Target, a glycyl-radical enzyme activating protein from Bacillota: MACKGRILQLQHYSVNDGEGIRTIVFFAGCPLHCRWCANPEGYTPENQILFIASRCVQCGRCTAVCPQHIGWDLNDAAARHACIGCGACVDVCLEKARTHTVAEYTVKEIVEKLASQQLFFRNSGGGVTYSGGECTSQSQFLSELVDAVYDMGLDQAIETSGFFDLSLLRPVLDKIDLLFIDIKLMDREKHKQYTGVDNSLILRNIAEIGTHRTGVVIRVPTIIGINGDDENIRKTARFVKTHLQDPKMELLPYHSYGADKYMQLGMTYDESSFGTPSEEDMARLNAIIESEGVTVVSYR

Starting minibinder, 72 residues: RPEDTIGLTPEQMVEVFRFVLRRRGAPDIPIEESDLDDWEEGETLEQLFLRILRKKGIDVESIFDLVPEFRR

This is the structural model for those sequences.
């Protein structure tokens, strides 16, 4: 049996996630639990069932096939606890009110989908971007996929939290053309508070990577009230200037686009402390970055 | 309809076509949403793109680096 990856989505024809036209591979599973995460379905590598209540007509087909004897309202907390993610309910829902969060793919299956898109990749300078929860959390599958895509001659990018074993991932990273690494917060305690892990491993990985390569962009998902203050951005820029050979940063303004996904998983989403940066905020913060000798970039 | 399986709106598909044309130095070739009306069953987005351009009289071999299956 071929090694299989647990994938949230293959998003084809993206123009916003690296150079050219790209396919984005969203991996399931993440060691972080960022409170502002737009893809909460990626917190676990295990399949879950998204329930879009507005489509539901309460016909009972799902209840009739459920091996856990769960009622139609999968947004109920007890129902979510009992659900094993088998997807029997997905197959029988005529209104398509239920979908899987995870699909399994072999490397061959993904390569076949990419091969059909080579016209756009070859003529745009595009390729594949690995993202999701944390793609490095499935390191063997990621390695095999990166090798296969490398042999196709396609451009490759990774979007990562930086929370991984660098000695394990170095062979993978050597085949990556552009590496996006997030610094969520410079303050160690706040980083742990808002993401579930402290930033020590991430910062060590960035420092080590920066001594051996270019093609690294540090991103800050910028949330006013959390990490969008001048002090945090200045400290981030100084760290980036110190450790990267070609220091580049991109600020990503917070948006609440993922809030519906929380509801569809039966979760709550408390964004009461999350502010979206204004244009004036972004200009001020980008000016701070430039004042520290770091290049501001945008892949949007 | 094929666009339903790709996950793009017609506007997004046209933008992908325009993006590729800009990257190949041909930003002035007109592509509109109505060009998508000709989409044939079983045809990929890439095949549709080239067929639209050929219908408009464009020498796609002079503009694009084509894989063998798209050369005519």
């Amino acid at each position: 049996m071929a090694c299989k990856g647990r994938i949230l989505q293959l998003q084809h024809y993206s123009v916003n996630d690296g150079e050219g036209i790209r396919t984005i591979v969203f991996f399931a599973g993440c060691p972080l639990h960022c409170r502002w995460c737009a893809n909460p379905e990626g917190y676990t590598p295990e399949n879950q069932i998204l329930f879009i209540a507005s489509r539901c007509v309460q016909c009972g087909r799902c209840t009739a096939v459920c091996p856990q004897h769960i009622g139609w309202d999968l947004n109920d907390a007890a129902a979510r606890h009992a659900c094993i993610g088998c997807g029997a309910c997905v197959d029988v829902c005529l209104e398509k009110a239920r979908t899987h969060t995870v699909a399994e793919y072999t490397v061959k299956e993904i390569v076949e989908k990419l091969a059909s898109q080579q016209l756009f990749f070859r003529n745009s300078g595009g390729g594949v971007t690995y993202s999701g929860g944390e793609c490095t959390s499935q390191s063997q599958f990621l390695s095999e996929l990166v090798d296969a895509v490398y042999d196709m001659g396609l451009d490759q990018a990774i979007e990562t939290s930086g929370f991984f074993d660098l000695s394990l991932l170095r062979p993978v990273l050597d085949k990556i053309d552009l590496l996006f690494i997030d610094i969520k917060l410079m303050d160690r305690e706040k980083h742990k508070q808002y993401t579930g892990v402290d930033n020590s491993l991430i910062l060590r990985n960035i420092a080590e990577i920066g001594t051996h390569r270019t093609g690294v962009v540090i991103r800050v998902p910028t949330i006013i009230g959390i990490n969008g203050d001048d002090e945090n951005i200045r400290k981030t820029a100084r760290f980036v200037k110190t450790h990267l050979q070609d220091p580049k940063m991109e600020l990503l303004p917070y948006h609440s686009y993922g809030a519906d996904k929380y509801m569809q998983l039966g979760m709550t989403y408390d964004e009461s402390s999350f502010g979206t940066p204004s244009e004036e905020d972004m200009a001020r913060l980008n000016a701070i970055i430039e004042s520290e000798g770091v290049t501001v970039v945008s892949y949007r | 309809r094929p666009e339903d399986t790709i996950g793009l709106t017609p506007e997004q598909m046209v933008e992908v076509f325009r993006f590729v044309l800009r990257r190949r130095g041909a930003p002035d070739i007109p592509i509109e949403e109505s060009d998508l009306d000709d989409w044939e069953e079983g045809e990929t987005l890439e095949q549709l793109f080239l067929r639209i351009l050929r219908k408009k009289g464009i020498d796609v071999e002079s503009i694009f680096d084509l894989v063998p299956e798209f050369r005519r």

The site combines a helical stretch of the target, bearing Leu119, Phe120, Arg122, Asn123 and Ser124, with its loop residues Tyr13, Val15, Glu19 and Ile21. The binder covers it mainly with helices 2 and 4 and a C-terminal loop. Below, residues are the binder's unless assigned to the target. All structures are computational predictions, and outcomes are calculated from their interfaces, not measured.

Mutant 1 carries L45F and V67P, which are expected to reduce affinity sharply. In the starting design, Leu45 of helix 4 rests against target Tyr13 and Phe120, and loop residue Val67 against target Arg122. The mutant cannot be placed reliably, and neither substitution can be singled out.

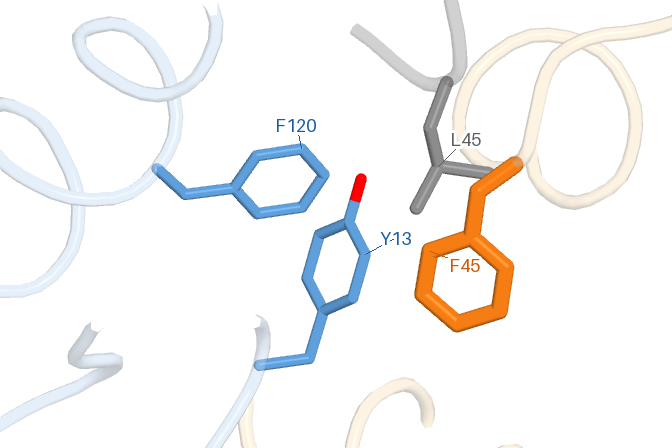
L45F is shown with the old side chain in gray, the new in orange, and target Tyr13 and Phe120 in blue. The close-ups each come from a single predicted structure, whose polar contacts are dashed; the discussion ignores those that don't recur across predictions.

Mutant 2, with E46D and D65N, leaves predicted affinity essentially unchanged. The shorter Asp46 in helix 4 still meets target Leu119 and Phe120 but loses the hydrogen bond to target Tyr13. In the loop, neutral Asn65 gives up the salt bridge to target Arg122 while keeping its backbone hydrogen bond to target Asn123. New contacts from Phe49 and Phe64 to target Leu119 may compensate. The starting design remains the running best.

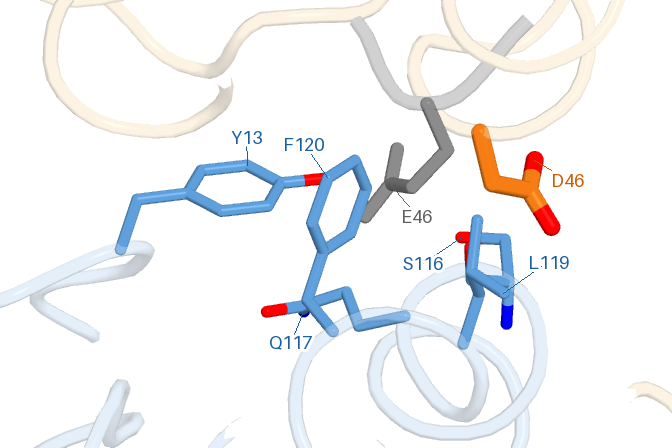
E46D is shown with target Tyr13, Gln117, Leu119 and Phe120.

Mutant 3 introduces F49V and L50V in helix 4, and predicted affinity decreases steeply. Phe49 and Leu50 lie against target Phe120 and Leu119, respectively. Valines may be too short to cover this hydrophobic pair, although no dependable model of the complex emerges.

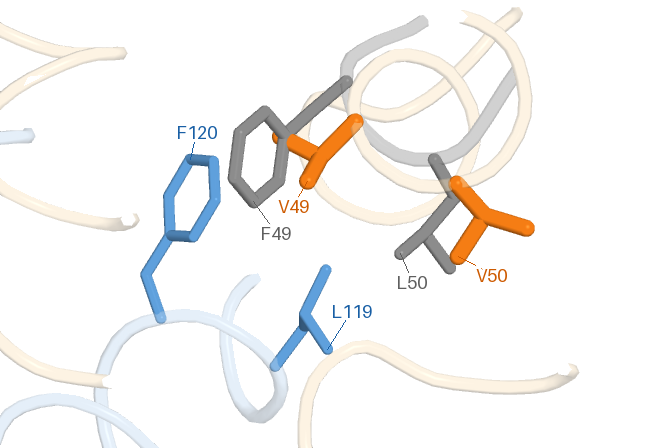
F49V and L50V are overlaid on the earlier design's pose, beside target Leu119 and Phe120.

Mutant 4, combining R24H and V67W, is predicted to be very harmful. His24 in helix 2 still hydrogen-bonds to target Asn123, and Trp67 reaches target Gln118 as well as Arg122. Val20 loses contact with target Ile21, but that also occurs harmlessly in mutant 2, so the contacts do not explain the drop.

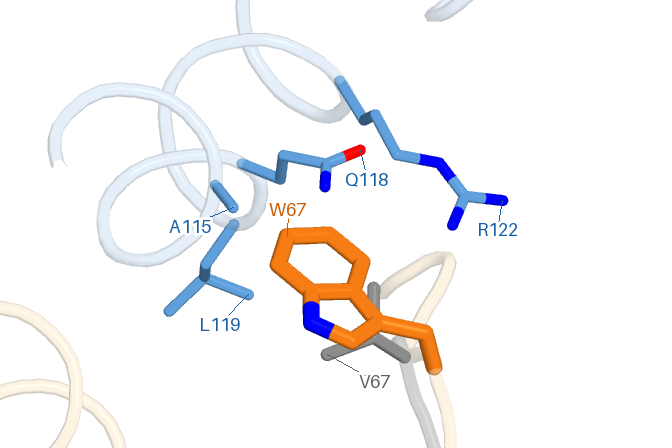
V67W is shown with target Gln118, Leu119 and Arg122.

Mutant 5 carries R24P, L45F and L66I, and predicted affinity falls greatly. No reliable binding geometry is found. Proline cannot reproduce the hydrogen bond from Arg24 to target Asn123 and probably distorts helix 2, while Phe45 might crowd target Tyr13 and Phe120. The original loop residue Leu66 only grazes target Leu119.

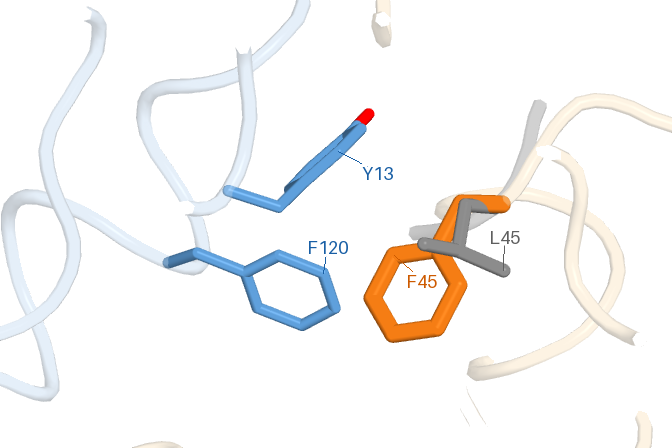
L45F is overlaid on the earlier design's pose, beside target Tyr13 and Phe120.

Mutant 6, with L8K and R23K, is expected to enhance affinity and becomes the running best. Loop position 8 trades packing against target Tyr13 for a hydrogen bond to the backbone of target His12. Lys23 in helix 2 stays against target Ser124 but lacks arginine's hydrogen bond there and its salt bridge to target Glu19. Asp4 now touches target His12 and hydrogen-bonds to target Tyr13, so gains along this target loop may outweigh the losses.

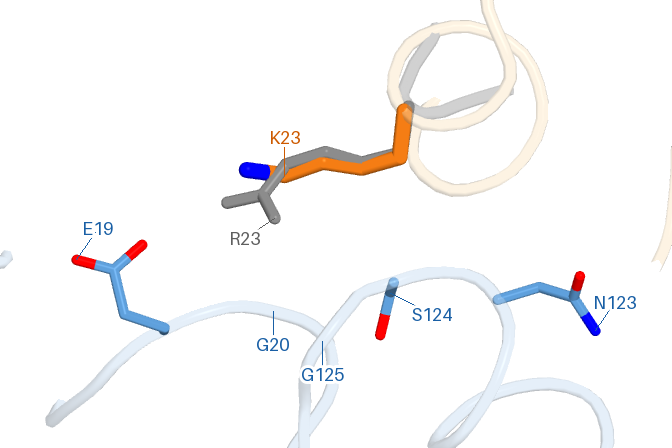
R23K is shown with target Glu19, Asn123 and Ser124.

Mutant 7 adds D4N, L45R and P68Y, which are predicted to be strongly harmful. The binder shifts, Asn4 in helix 1 disengages, and Lys8 and Arg24 lose their hydrogen bonds. Loop residue Tyr68 gains contacts with target Gln118, Leu119 and Arg122, but Arg45 puts a charge against target Tyr13 and Phe120, where burial is probably costly.

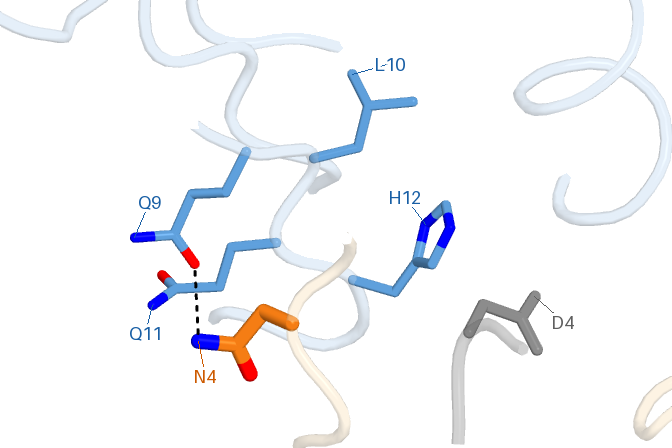
D4N is shown near target Gln11 and His12, with the old binder overlaid on the new pose.

Mutant 8 pairs D4L with V16Q and is expected to reduce affinity severely. Its placement is uncertain. Leucine cannot make Asp4's hydrogen bond to target Tyr13, and glutamine brings a polar amide to where Val16 of helix 2 meets the rings of target Tyr13 and Phe120, plausibly a poor match.

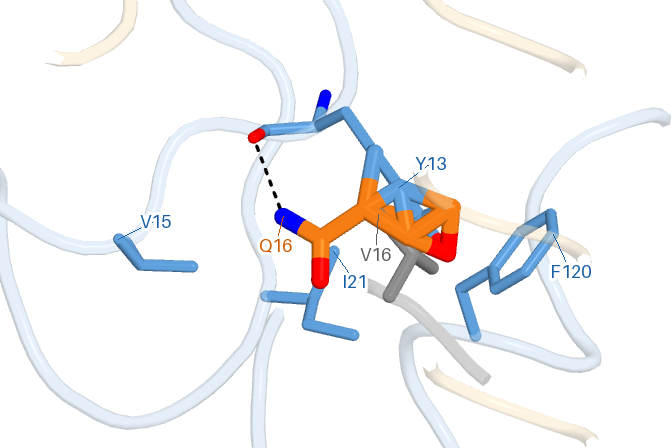
V16Q is shown with target Tyr13, Val15, Ile21 and Phe120.

Mutant 9 carries D4A, V16I and V67P; predicted affinity increases, making it the running best. Ala4 makes no lasting contact and Lys8 loses its hydrogen bond, but Ile6 returns to target Tyr13 and Ile16 keeps valine's aromatic partners. Whereas Val67 has drifted from the target in the preceding best, Pro67 nestles against target Gln118, Leu119 and Arg122, perhaps also stiffening the loop. Its acceptance here suggests that L45F is the liability in mutant 1.

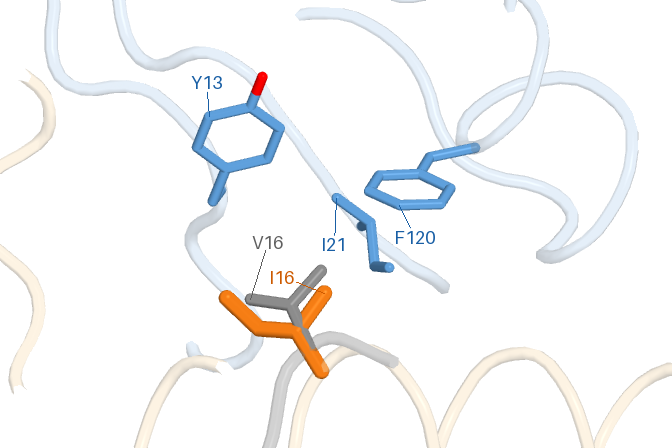
V16I is shown with target Tyr13, Ile21 and Phe120.

Mutant 10, with F49I and F70Y, has much lower predicted affinity and yields no trustworthy complex. Isoleucine removes the ring that meets target Phe120, and tyrosine adds a hydroxyl where loop residue Phe70 covers target Leu119. Either could disturb the hydrophobic fit.

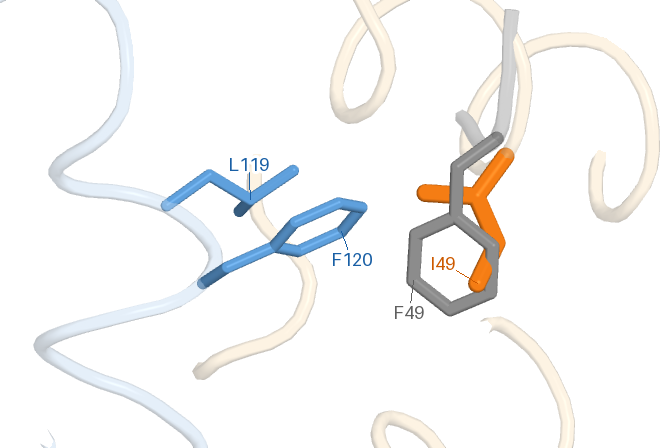
F49I is overlaid on the earlier design's pose, beside target Leu119 and Phe120.

Mutant 11 combines K23Q, E46M and P67W, and predicted affinity drops sharply. Methionine cannot replace Glu46's hydrogen bond to target Tyr13, but mutant 2 tolerates that loss. Tryptophan may be too bulky for position 67, and glutamine may alter the contact with target Ser124. Without a reliable model, the cause stays open.

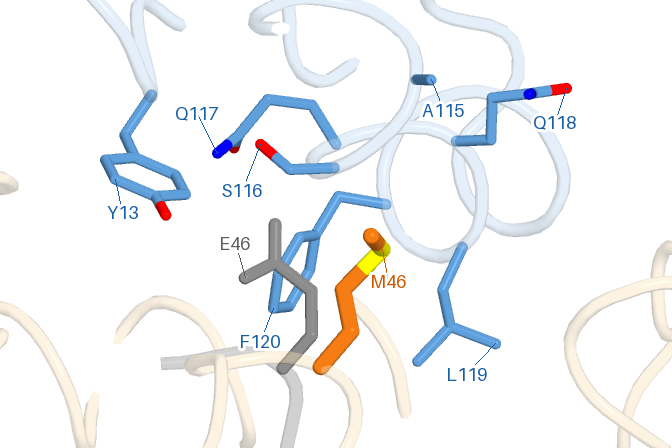
E46M is shown with target Tyr13, Gln117, Leu119 and Phe120.

Mutant 12, with F19W and P68S, is expected to reduce affinity. Trp19 in helix 2 retains contacts with target Gly20, Ile21 and Ser124 and adds target Val15, while Ser68 loses proline's glancing contact with target Arg122. The larger ring may fit awkwardly, or serine may loosen the loop.

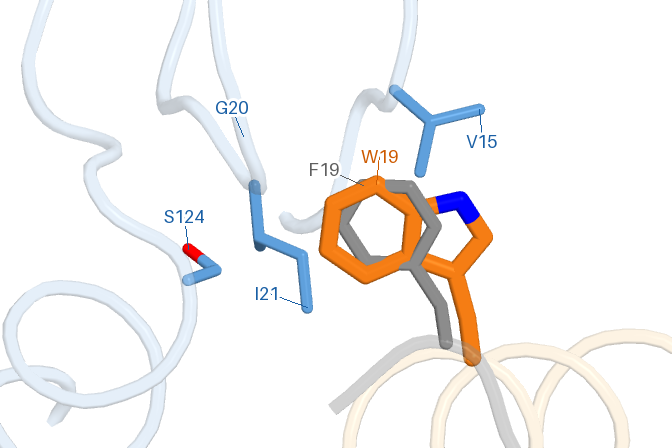
F19W is shown with target Val15, Gly20, Ile21 and Ser124.

Mutant 13 introduces R24H and F70K, which are predicted to be very harmful. His24 keeps a hydrogen bond to target Asn123 but no longer packs against it. Lys70 leaves target Leu119 and merely brushes target Ser116, and Pro67 separates from target Arg122. Lost hydrophobic cover is one plausible cause.

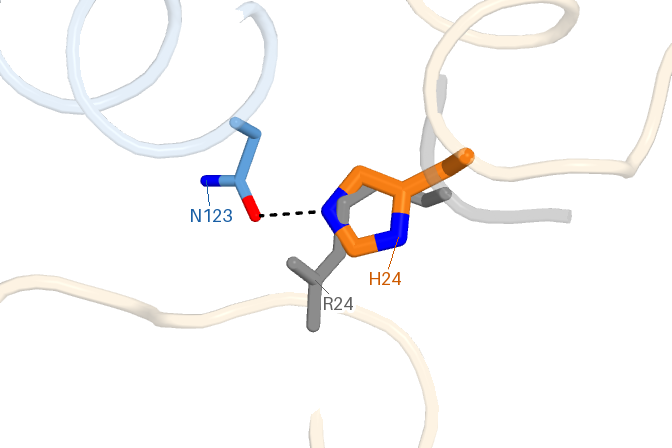
R24H is shown with target Asn123.

Mutant 14, with I16V and F19I, is predicted to be helpful and becomes the running best. The restored Val16 keeps target Phe120 and exchanges target Tyr13 for Ile21. Ile19 leaves target Gly20 and Ser124 and sits against target Val15 and Ile21. Smaller branched side chains may fit this aliphatic patch more snugly.

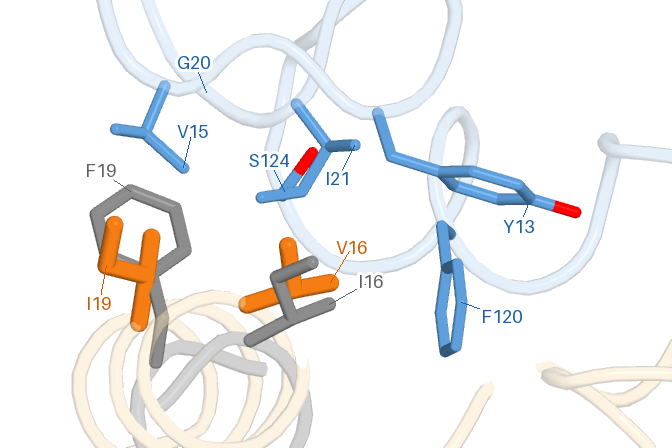
I16V and F19I are shown with target Tyr13, Val15, Ile21 and Phe120.

Mutant 15 carries V20A, F49G and D65N, and predicted affinity decreases greatly. The binder has no well-defined placement. Val20 normally touches target Ile21, Phe120 and Asn123, so trimming both it and Phe49 probably hollows out the interface around target Phe120. D65N, tolerated in mutant 2, is a less likely cause.

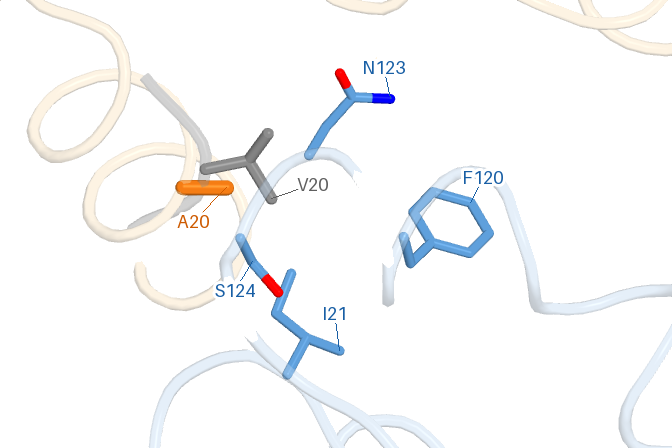
V20A is shown with target Ile21, Phe120, Asn123 and Ser124.

Mutant 16 pairs F17L with L66F and is predicted to be harmful. Leu17 in helix 2 still meets target Phe120, and Phe66 makes fuller contact with target Leu119, but Val20 loses target Asn123. Leucine may complement the target's ring less well than phenylalanine does.

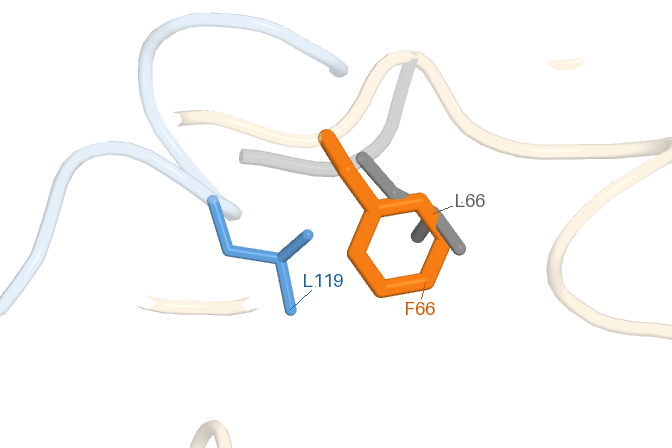
L66F is shown with target Leu119.

The best design overall is mutant 14, with a confidently modelled interface and a predicted affinity far above that of the start. It carries D4A, L8K, F19I, R23K and V67P.

Final sequence: RPEATIGKTPEQMVEVFRIVLRKRGAPDIPIEESDLDDWEEGETLEQLFLRILRKKGIDVESIFDLPPEFRR

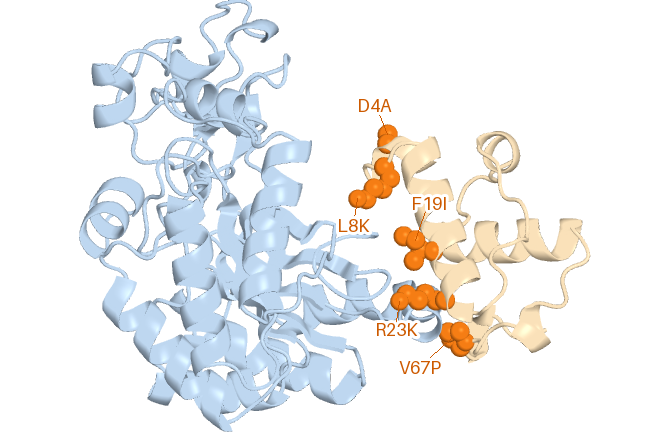
The final complex has the target in pale blue, the binder in pale orange, and side chains that differ from the start as orange spheres.

The predictions favor hydrophobic cover for target Phe120 from Val16, Phe17, Val20, Leu45 and Phe49, and for target Leu119 from Leu50, Pro67 and Phe70. Branched aliphatic residues at positions 16, 19 and 20 appear to suit the patch around target Ile21, while Ile6, Lys8 and Leu45 flank target Tyr13. Among the polar contacts, Glu46 hydrogen-bonds to target Tyr13, Asp65 pairs with target Arg122, and Lys23 forms a salt bridge with target Glu19 in the final model, although none of these bonds seems indispensable.

The predictions disfavor shrinking Phe49 or Val20, placing polar or charged groups at positions 16, 45 or 70, introducing Phe45, Trp19 or Trp67, and replacing Arg24 beside target Asn123. Because every mutant combines substitutions, these preferences for individual positions remain inferences.